# Nanobody variants against ribosomal protein bS6

The target was bS6, a protein of the bacterial small ribosomal subunit. The site lay along its β-sheet, with an adjoining helix and loop.

Target sequence: MNKYELTVILEGKATAAKKKSVLETLEKSIKLLEGKIEKTEDWGVKELFHEIRKVKEGLYLHMPFELLAKSIKPLEIKLKAEENILRYLIVRTEAQK

Starting nanobody: EVQLVESGGGLVQPGGSLTLSCAASGFTVSDRLSAWYRQAPGKKRELVAGISTDGSTYYMDSVKGRFTISRDNAKNSVYLQMNSLRAEDTAVYYCATTLYIVYGSGFFPDVLGLWGQGTLVTVSS

Modelled complex:
Amino acid sequence: MNKYELTVILEGKATAAKKKSVLETLEKSIKLLEGKIEKTEDWGVKELFHEIRKVKEGLYLHMPFELLAKSIKPLEIKLKAEENILRYLIVRTEAQK
Amino acid sequence: EVQLVESGGGLVQPGGSLTLSCAASGFTVSDRLSAWYRQAPGKKRELVAGISTDGSTYYMDSVKGRFTISRDNAKNSVYLQMNSLRAEDTAVYYCATTLYIVYGSGFFPDVLGLWGQGTLVTVSS
């Protein structure tokens, strides 16, 4: 099991129902792949960055989780299929090296 | 042990071109986010261009159409092609990557954690 952090961006105007639906899908997908969610964090609506240029605002959801490395690709397939996710990033947070 | 080394900076006339190189050692650059930042004297460091693991690119407005970020996985290097240079492009240019492997199509500069020492670009008439 490796430790990861998933960040997903939804529309800034996403409803509470849409947010709940996305979170339930993510939790179910990770659980189906025999992963473990550490927590789910709502980081709220943010502009991506102010240092260079504005990009669209988005609702940021953050989920530290554990998963087998071989299951990352199946997880990505599910994330790419979720039409309510505009962008996502998975970062491995525990170095094996 | 892990390192980014920038090269290719120099003095160039307005309208000229330069290619900056960023050679990565100690890790594989193709599974990281990579970016070029720049910092002009007395100014904040700013993101110039970024490239994600799937090859998607991002640019600040003032450089769109003039600068191109690219990655050569065989050479474990990231490049910034700078064309039509202007005086306001004068800065120290820094290469940056994530410290760890990332997956996905997003570009999130906050996760950049490894930086080179920079290469100076001076655009002067």

All structures were modelled, and every effect on binding came from a calculation rather than an experiment. Numbering is sequential along each chain and follows no antibody scheme. Each mutant was built on and compared with the reference, the best design up to that point.

## 1. Y58L and Y103I

Binder Tyr58, in CDR2, grazed target Arg87. Binder Tyr103, in CDR3, rested against target Ile72 and Ile90, pairing backbones with the latter. The mutant was predicted to bind less tightly than the reference. It gave no reliable pose, so contacts could not show which lost tyrosine mattered.

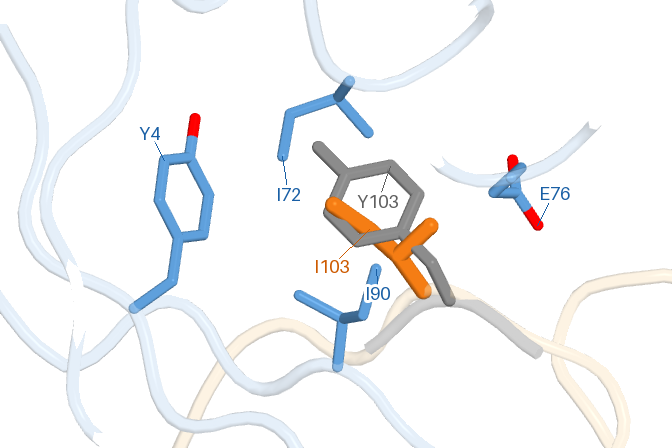
Y103I near target Tyr4, Ile72, Glu76 and Ile90, with the old side chain gray, the new one orange and target residues blue. Dashes in these pictures mark polar contacts in a single prediction; only those that persist from model to model count as bonds in the text.

## 2. Y59R, V102M and G104S

Binder Tyr59 had no lasting contact, Val102 lay on target Leu89 and Val91, and the binder's Gly104 backbone hydrogen-bonded to target Glu76. Together the mutations had little effect on computed binding. The pose shifted, with Met102 keeping valine's partners and Ser104 meeting target Leu89. Contacts gained and lost elsewhere may have cancelled out.

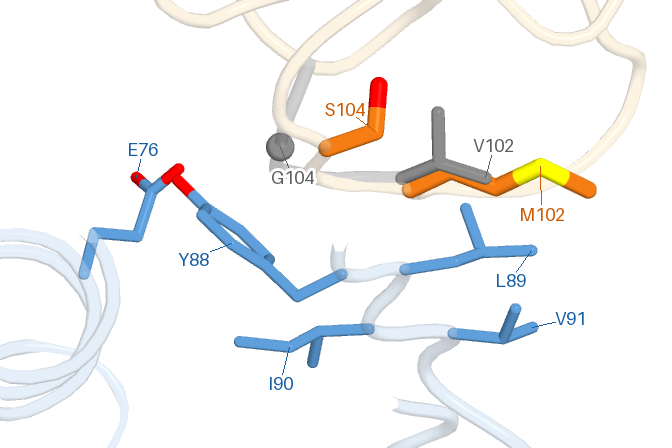
V102M and G104S with target Glu76, Leu89 and Val91.

## 3. Y59F, S105N and G106S

Binder Tyr59 had no steady partner, Ser105 brushed target Arg87 and Tyr88, and binder Gly106 paired backbones with Tyr88. The predicted call was no real change in binding. Asn105 hydrogen-bonded to both target residues and Ser106 leaned on Arg87, but binder Gly104 lost its bond to target Glu76, possibly offsetting the gains.

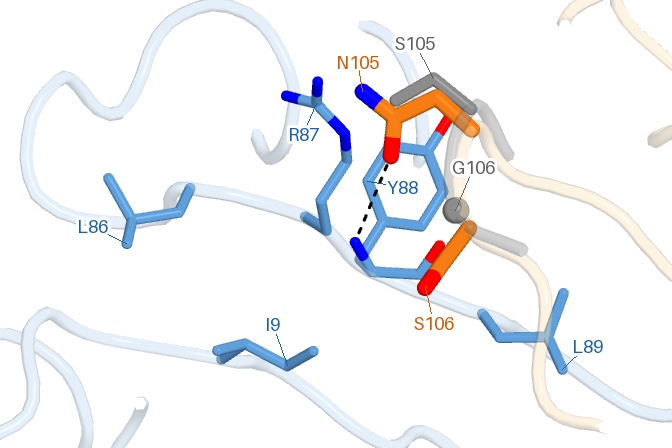
S105N and G106S beside target Arg87 and Tyr88.

## 4. V102M

Binder Val102, which sat on target Leu89 and Val91, was now changed alone. Under V102M, modelled binding was worse, and no dependable pose emerged. A compact, β-branched side chain probably suited this strand surface better. The accompanying mutations in mutant 2, with its shifted pose, may have accommodated the methionine there.

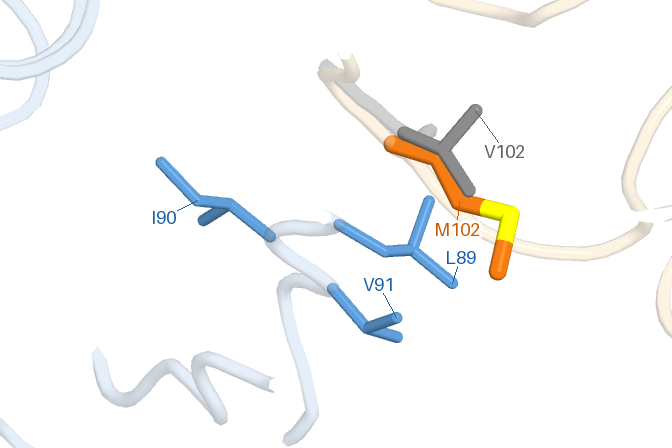
V102M with target Leu89, Ile90 and Val91.

## 5. Y103L, G104A and D110S

Binder Tyr103 contacted target Ile72 and Ile90, binder Gly104 bonded to target Glu76, and binder Asp110 had no stable contact. According to the prediction, the mutations made the binder far worse at holding the target. Its placement was uncertain. Loss of the aromatic ring at 103, shared with mutant 1, was a plausible cause but was not isolated.

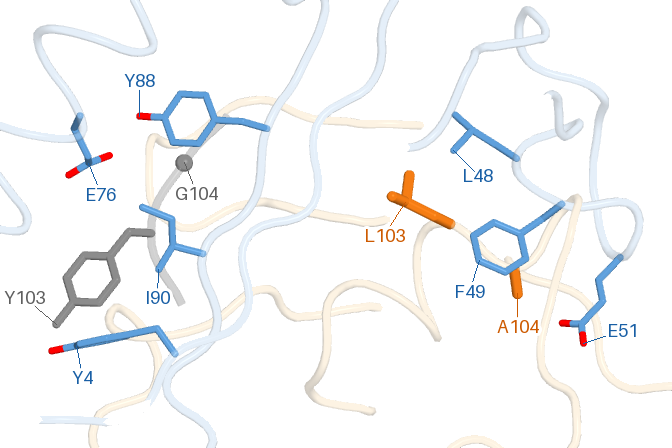
Y103L and G104A laid onto the reference pose, with target Glu76, Tyr88 and Ile90.

## 6. Y100N, F108L and V111Q

Binder Tyr100 touched target Ala95, while binder Phe108 covered target Thr7, Ile9, Tyr60 and Leu89. Binder Val111 also met Leu89. Following these mutations, predicted binding was enhanced, and this mutant became the reference.

Asn100 settled against target Val91 and Arg92, Leu108 kept Thr7 and Leu89, and Gln111 only skimmed Val91. Binder Tyr58 gained a hydrogen bond to target Arg87, while binder Gly104 lost its own to Glu76. The smaller residue at 100 may have fitted closer to the strand, though no single mutation could be credited.

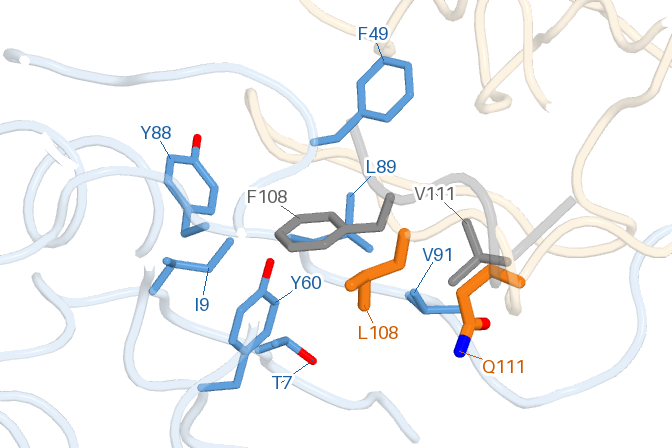
F108L and V111Q among target Thr7, Ile9, Tyr60, Leu89 and Val91.

## 7. Y58V and L108V

Binder Tyr58 lay against target Phe49 and His50 and hydrogen-bonded to Arg87. Binder Leu108 touched target Thr7 and Leu89. The modelled complex held together far less tightly than the reference. Val58 kept the loop contacts but lost the Arg87 bond, and Val108 retained only Leu89. The shorter side chains probably lacked reach, which a new bond from binder Lys64 to target His50 did not make up for.

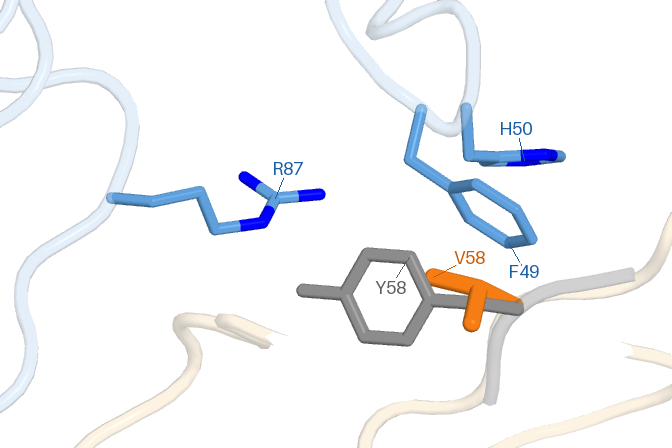
Y58V with target Phe49, His50 and Arg87.

## 8. Y103I, S105K and F107L

Binder Tyr103 nestled against target Ile72, Glu76 and Ile90. Binder Ser105 paired backbones with target Tyr88, and binder Phe107 grazed target Leu89. The mutations greatly weakened computed binding and left no trustworthy pose. Removing Tyr103 was again suspect, and lysine may also have been repelled by target Arg87.

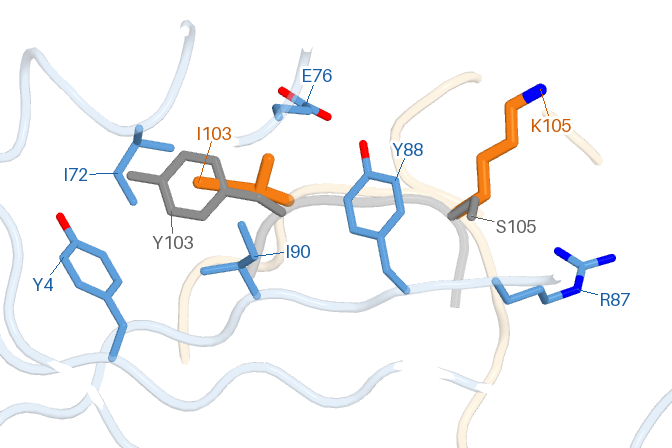
Y103I and S105K near target Ile72, Arg87, Tyr88 and Ile90.

## 9. S105D

Binder Ser105 held target Tyr88 through a backbone hydrogen bond. The predicted call for S105D was enhanced binding, and it was carried forward as the reference. Asp105 kept that bond, added another to the Tyr88 backbone and pressed against target Arg87. A negative charge beside the arginine likely helped, although no salt bridge was seen.

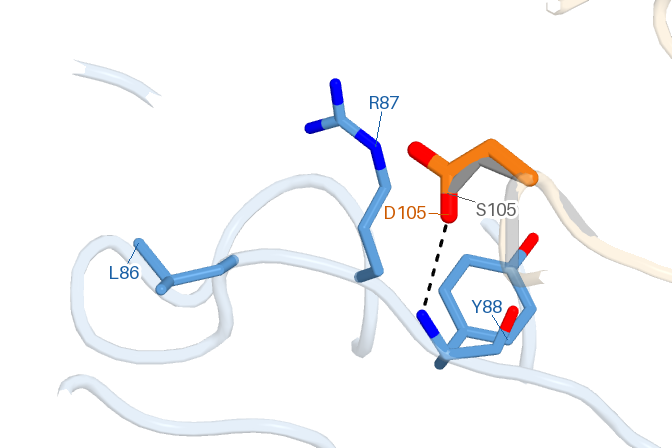
S105D beside target Leu86, Arg87 and Tyr88.

## 10. G104S

Binder Gly104 made only glancing contact with target Glu76 and Tyr88. Under G104S, predicted binding was essentially unaffected, and the mutation was not kept. Ser104 bonded to the Tyr88 backbone and touched target Leu89. Losses elsewhere, including the backbone pairing of binder Asp105 with Tyr88, may have balanced this.

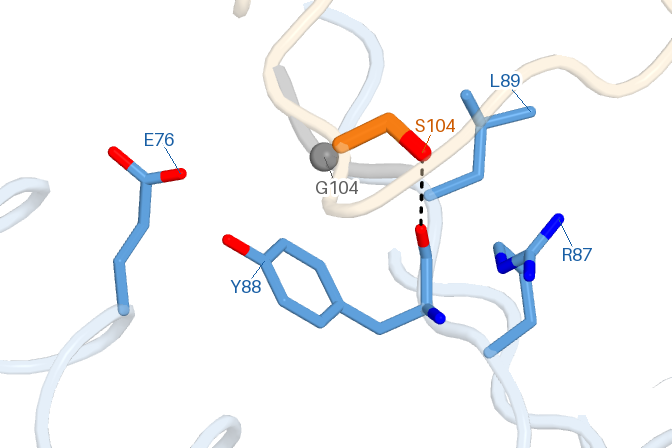
G104S with target Glu76, Tyr88 and Leu89.

## 11. D105Q

Binder Asp105 lay against target Arg87 and bonded to the Tyr88 backbone. According to the prediction, D105Q made the binder much worse at holding the target. Gln105 kept the backbone pairing and rested on Tyr88, but lost the Arg87 contact and the extra hydrogen bond. A longer, neutral side chain apparently could not replace the carboxylate.

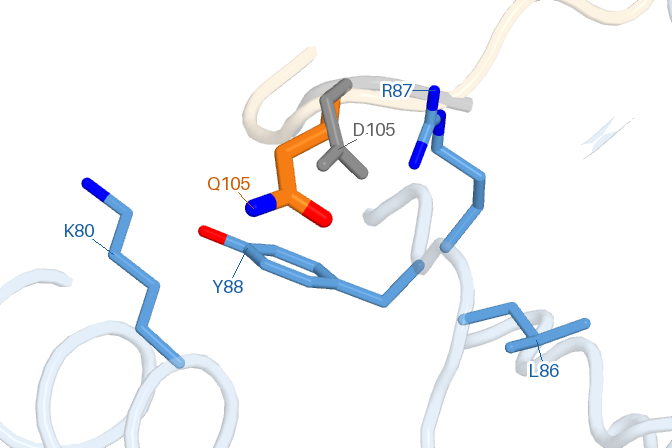
D105Q near target Lys80, Arg87 and Tyr88.

## 12. D105I

The same binder aspartate, engaging target Arg87 and Tyr88, became isoleucine. Following D105I, computed binding was sharply reduced. Like glutamine, Ile105 stayed on Tyr88 and gave up Arg87. Its side chain offered neither charge nor hydrogen bonding, suggesting that backbone pairing and nonpolar contact were not enough here.

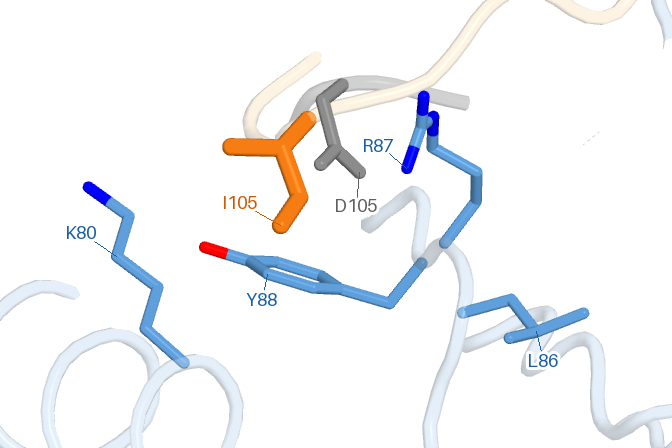
D105I with target Leu86, Arg87 and Tyr88.

## 13. G104S and L108F

Binder Gly104 lightly touched target Glu76 and Tyr88, and binder Leu108 sat on target Thr7, Tyr60 and Leu89. This mutant was predicted to bind more tightly than the reference, and replaced it.

Ser104 bonded to the target's Tyr88 backbone and met Leu89, while Phe108 spread over Ile9, Tyr88 and Leu89. Binder residues 105 and 106 lost their backbone pairing with Tyr88. Since G104S alone had been neutral, the gain probably came from the ring covering this hydrophobic patch, perhaps with help from Ser104. Mutant 6 may therefore have improved despite F108L.

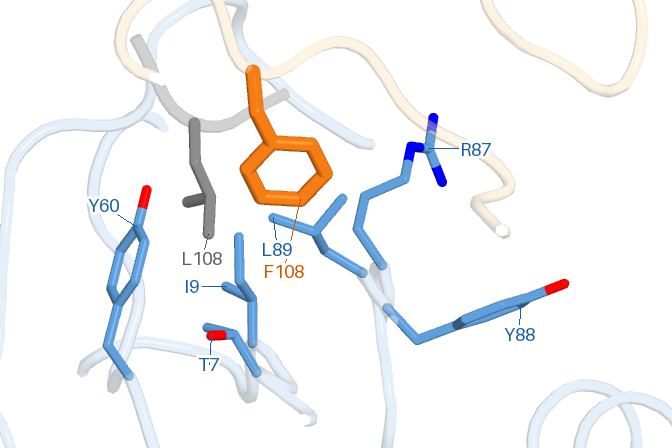
L108F among target Thr7, Ile9, Tyr60, Tyr88 and Leu89.

## 14. G106P and P109R

Binder Gly106 skimmed target Arg87 and Tyr88, and binder Pro109 rested on target Phe49. The pair severely weakened modelled binding, and no convincing pose was found. Because proline restricts the backbone, adding one and removing another may have reshaped CDR3.

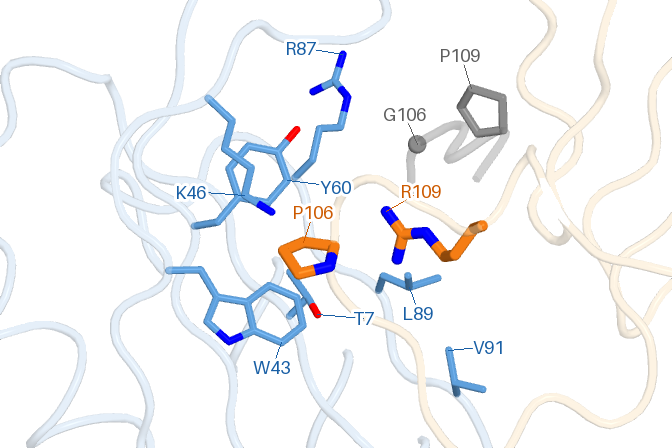
G106P and P109R laid onto the reference pose, with target Trp43, Tyr60, Arg87 and Leu89.

## 15. Q111A

Binder Gln111 lay against target Leu89. The predicted call was about equal binding, so the reference stayed. Ala111 hardly reached Leu89, while binder Phe108 picked up target Arg87. The glutamine side chain seemed to contribute little.

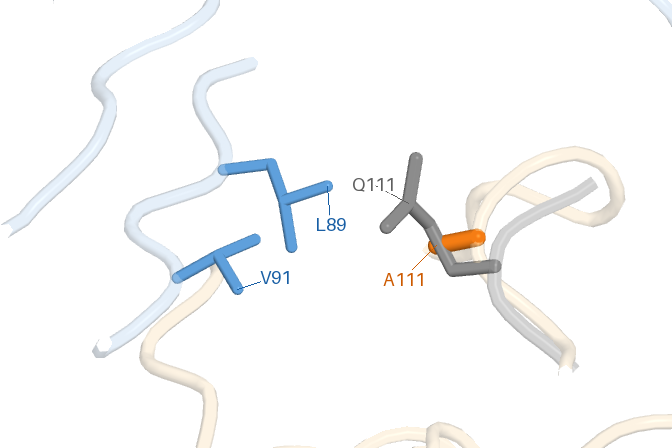
Q111A beside target Leu89 and Val91.

## 16. Y58H, F108L and P109A

Binder Tyr58 and Pro109 both touched target Phe49, with Tyr58 also on His50. Binder Phe108 covered target Ile9, Tyr88 and Leu89. Under these mutations, predicted binding was far worse. His58 and Ala109 made no lasting contacts, and Leu108 merely brushed His50. Binder Leu47 and Phe107 also left Phe49, though binder Asp110 reached it. Hydrophobic contact with both sheet and loop seemed to unravel, with no one mutation clearly responsible.

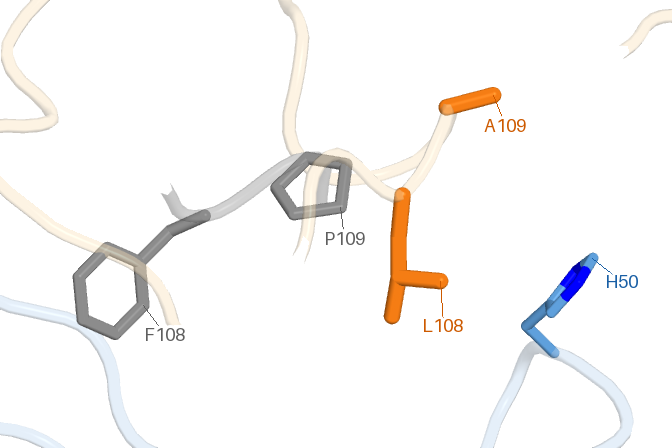
F108L and P109A near target His50, with the old binder laid onto the new pose.

## 17. D105Y

Binder Asp105 contacted target Arg87 and Tyr88 and bonded to the latter's backbone. According to the prediction, D105Y made the binder worse at holding the target. Tyr105 lay on target Leu86 and Tyr88 and paired backbones with Tyr88, while binder Ser104 lost its bond there. As with glutamine and isoleucine, losing the charge beside Arg87 was the likely cost.

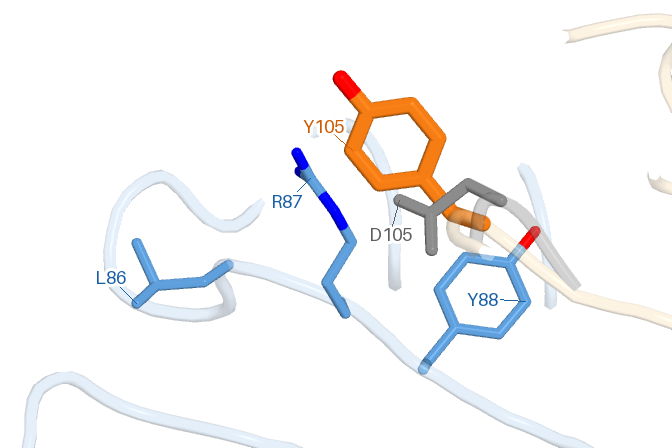
D105Y with target Leu86, Arg87 and Tyr88.

## 18. G106Y

Binder Gly106 scarcely met target Arg87 and Tyr88. Following G106Y, computed binding was practically unaltered, and the mutation was not kept. Tyr106 hydrogen-bonded to the backbone of target Phe49 and His50 and lay against His50, Ile52 and Arg87. The contacts did not explain why this brought no gain.

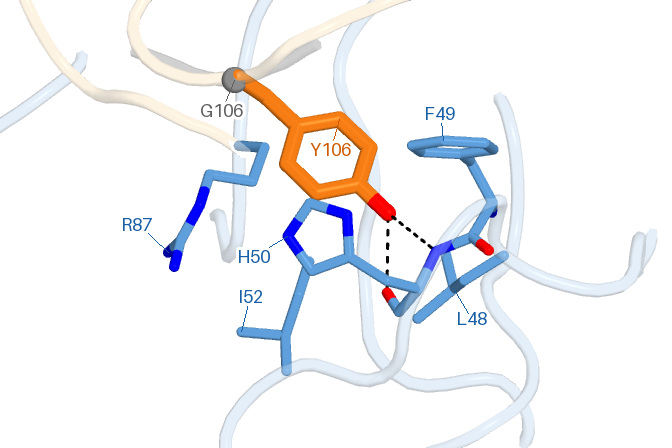
G106Y among target Phe49, His50, Ile52 and Arg87.

## The final design and what the target wants

Mutant 13 was the best design, with far better predicted binding than the start and a confidently modelled interface. It carried Y100N, G104S, S105D and V111Q, with position 108 back at phenylalanine.

Final nanobody: EVQLVESGGGLVQPGGSLTLSCAASGFTVSDRLSAWYRQAPGKKRELVAGISTDGSTYYMDSVKGRFTISRDNAKNSVYLQMNSLRAEDTAVYYCATTLNIVYSDGFFPDQLGLWGQGTLVTVSS

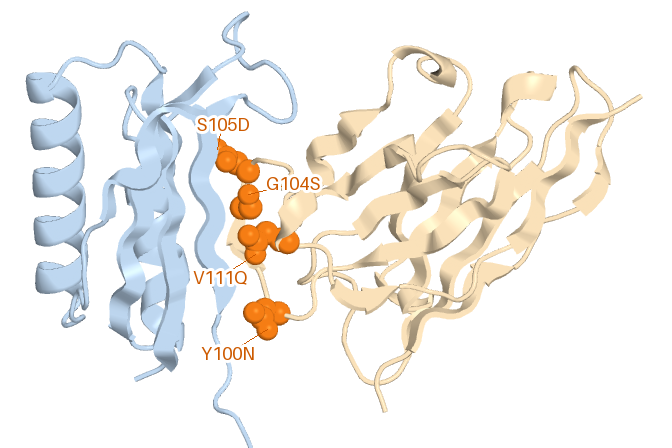
The whole final complex, with the target pale blue, the binder pale orange and side chains that differ from the start as orange spheres.

The predictions favored a CDR3 running along the target strand from Arg87 to Arg92 and hydrogen-bonding to its backbone. The clearest preference was for a short, acidic aspartate at binder position 105, beside target Arg87. Compact valine suited position 102, over target Leu89. Combined mutations also pointed to aromatic binder residues: Tyr103 against target Ile72 and Ile90, Phe108 over target Ile9, Tyr88 and Leu89, and Tyr58, alongside Pro109, on target Phe49.

Binder position 104 accepted glycine or serine, 106 had room for tyrosine, and 111 tolerated alanine. The predictions argued against glutamine, isoleucine or tyrosine at 105 and against methionine alone at 102. Less certainly, they disfavored aliphatic residues at 103, smaller residues at 58 and rearranging proline within CDR3. Extra contacts alone did not reliably improve predicted binding.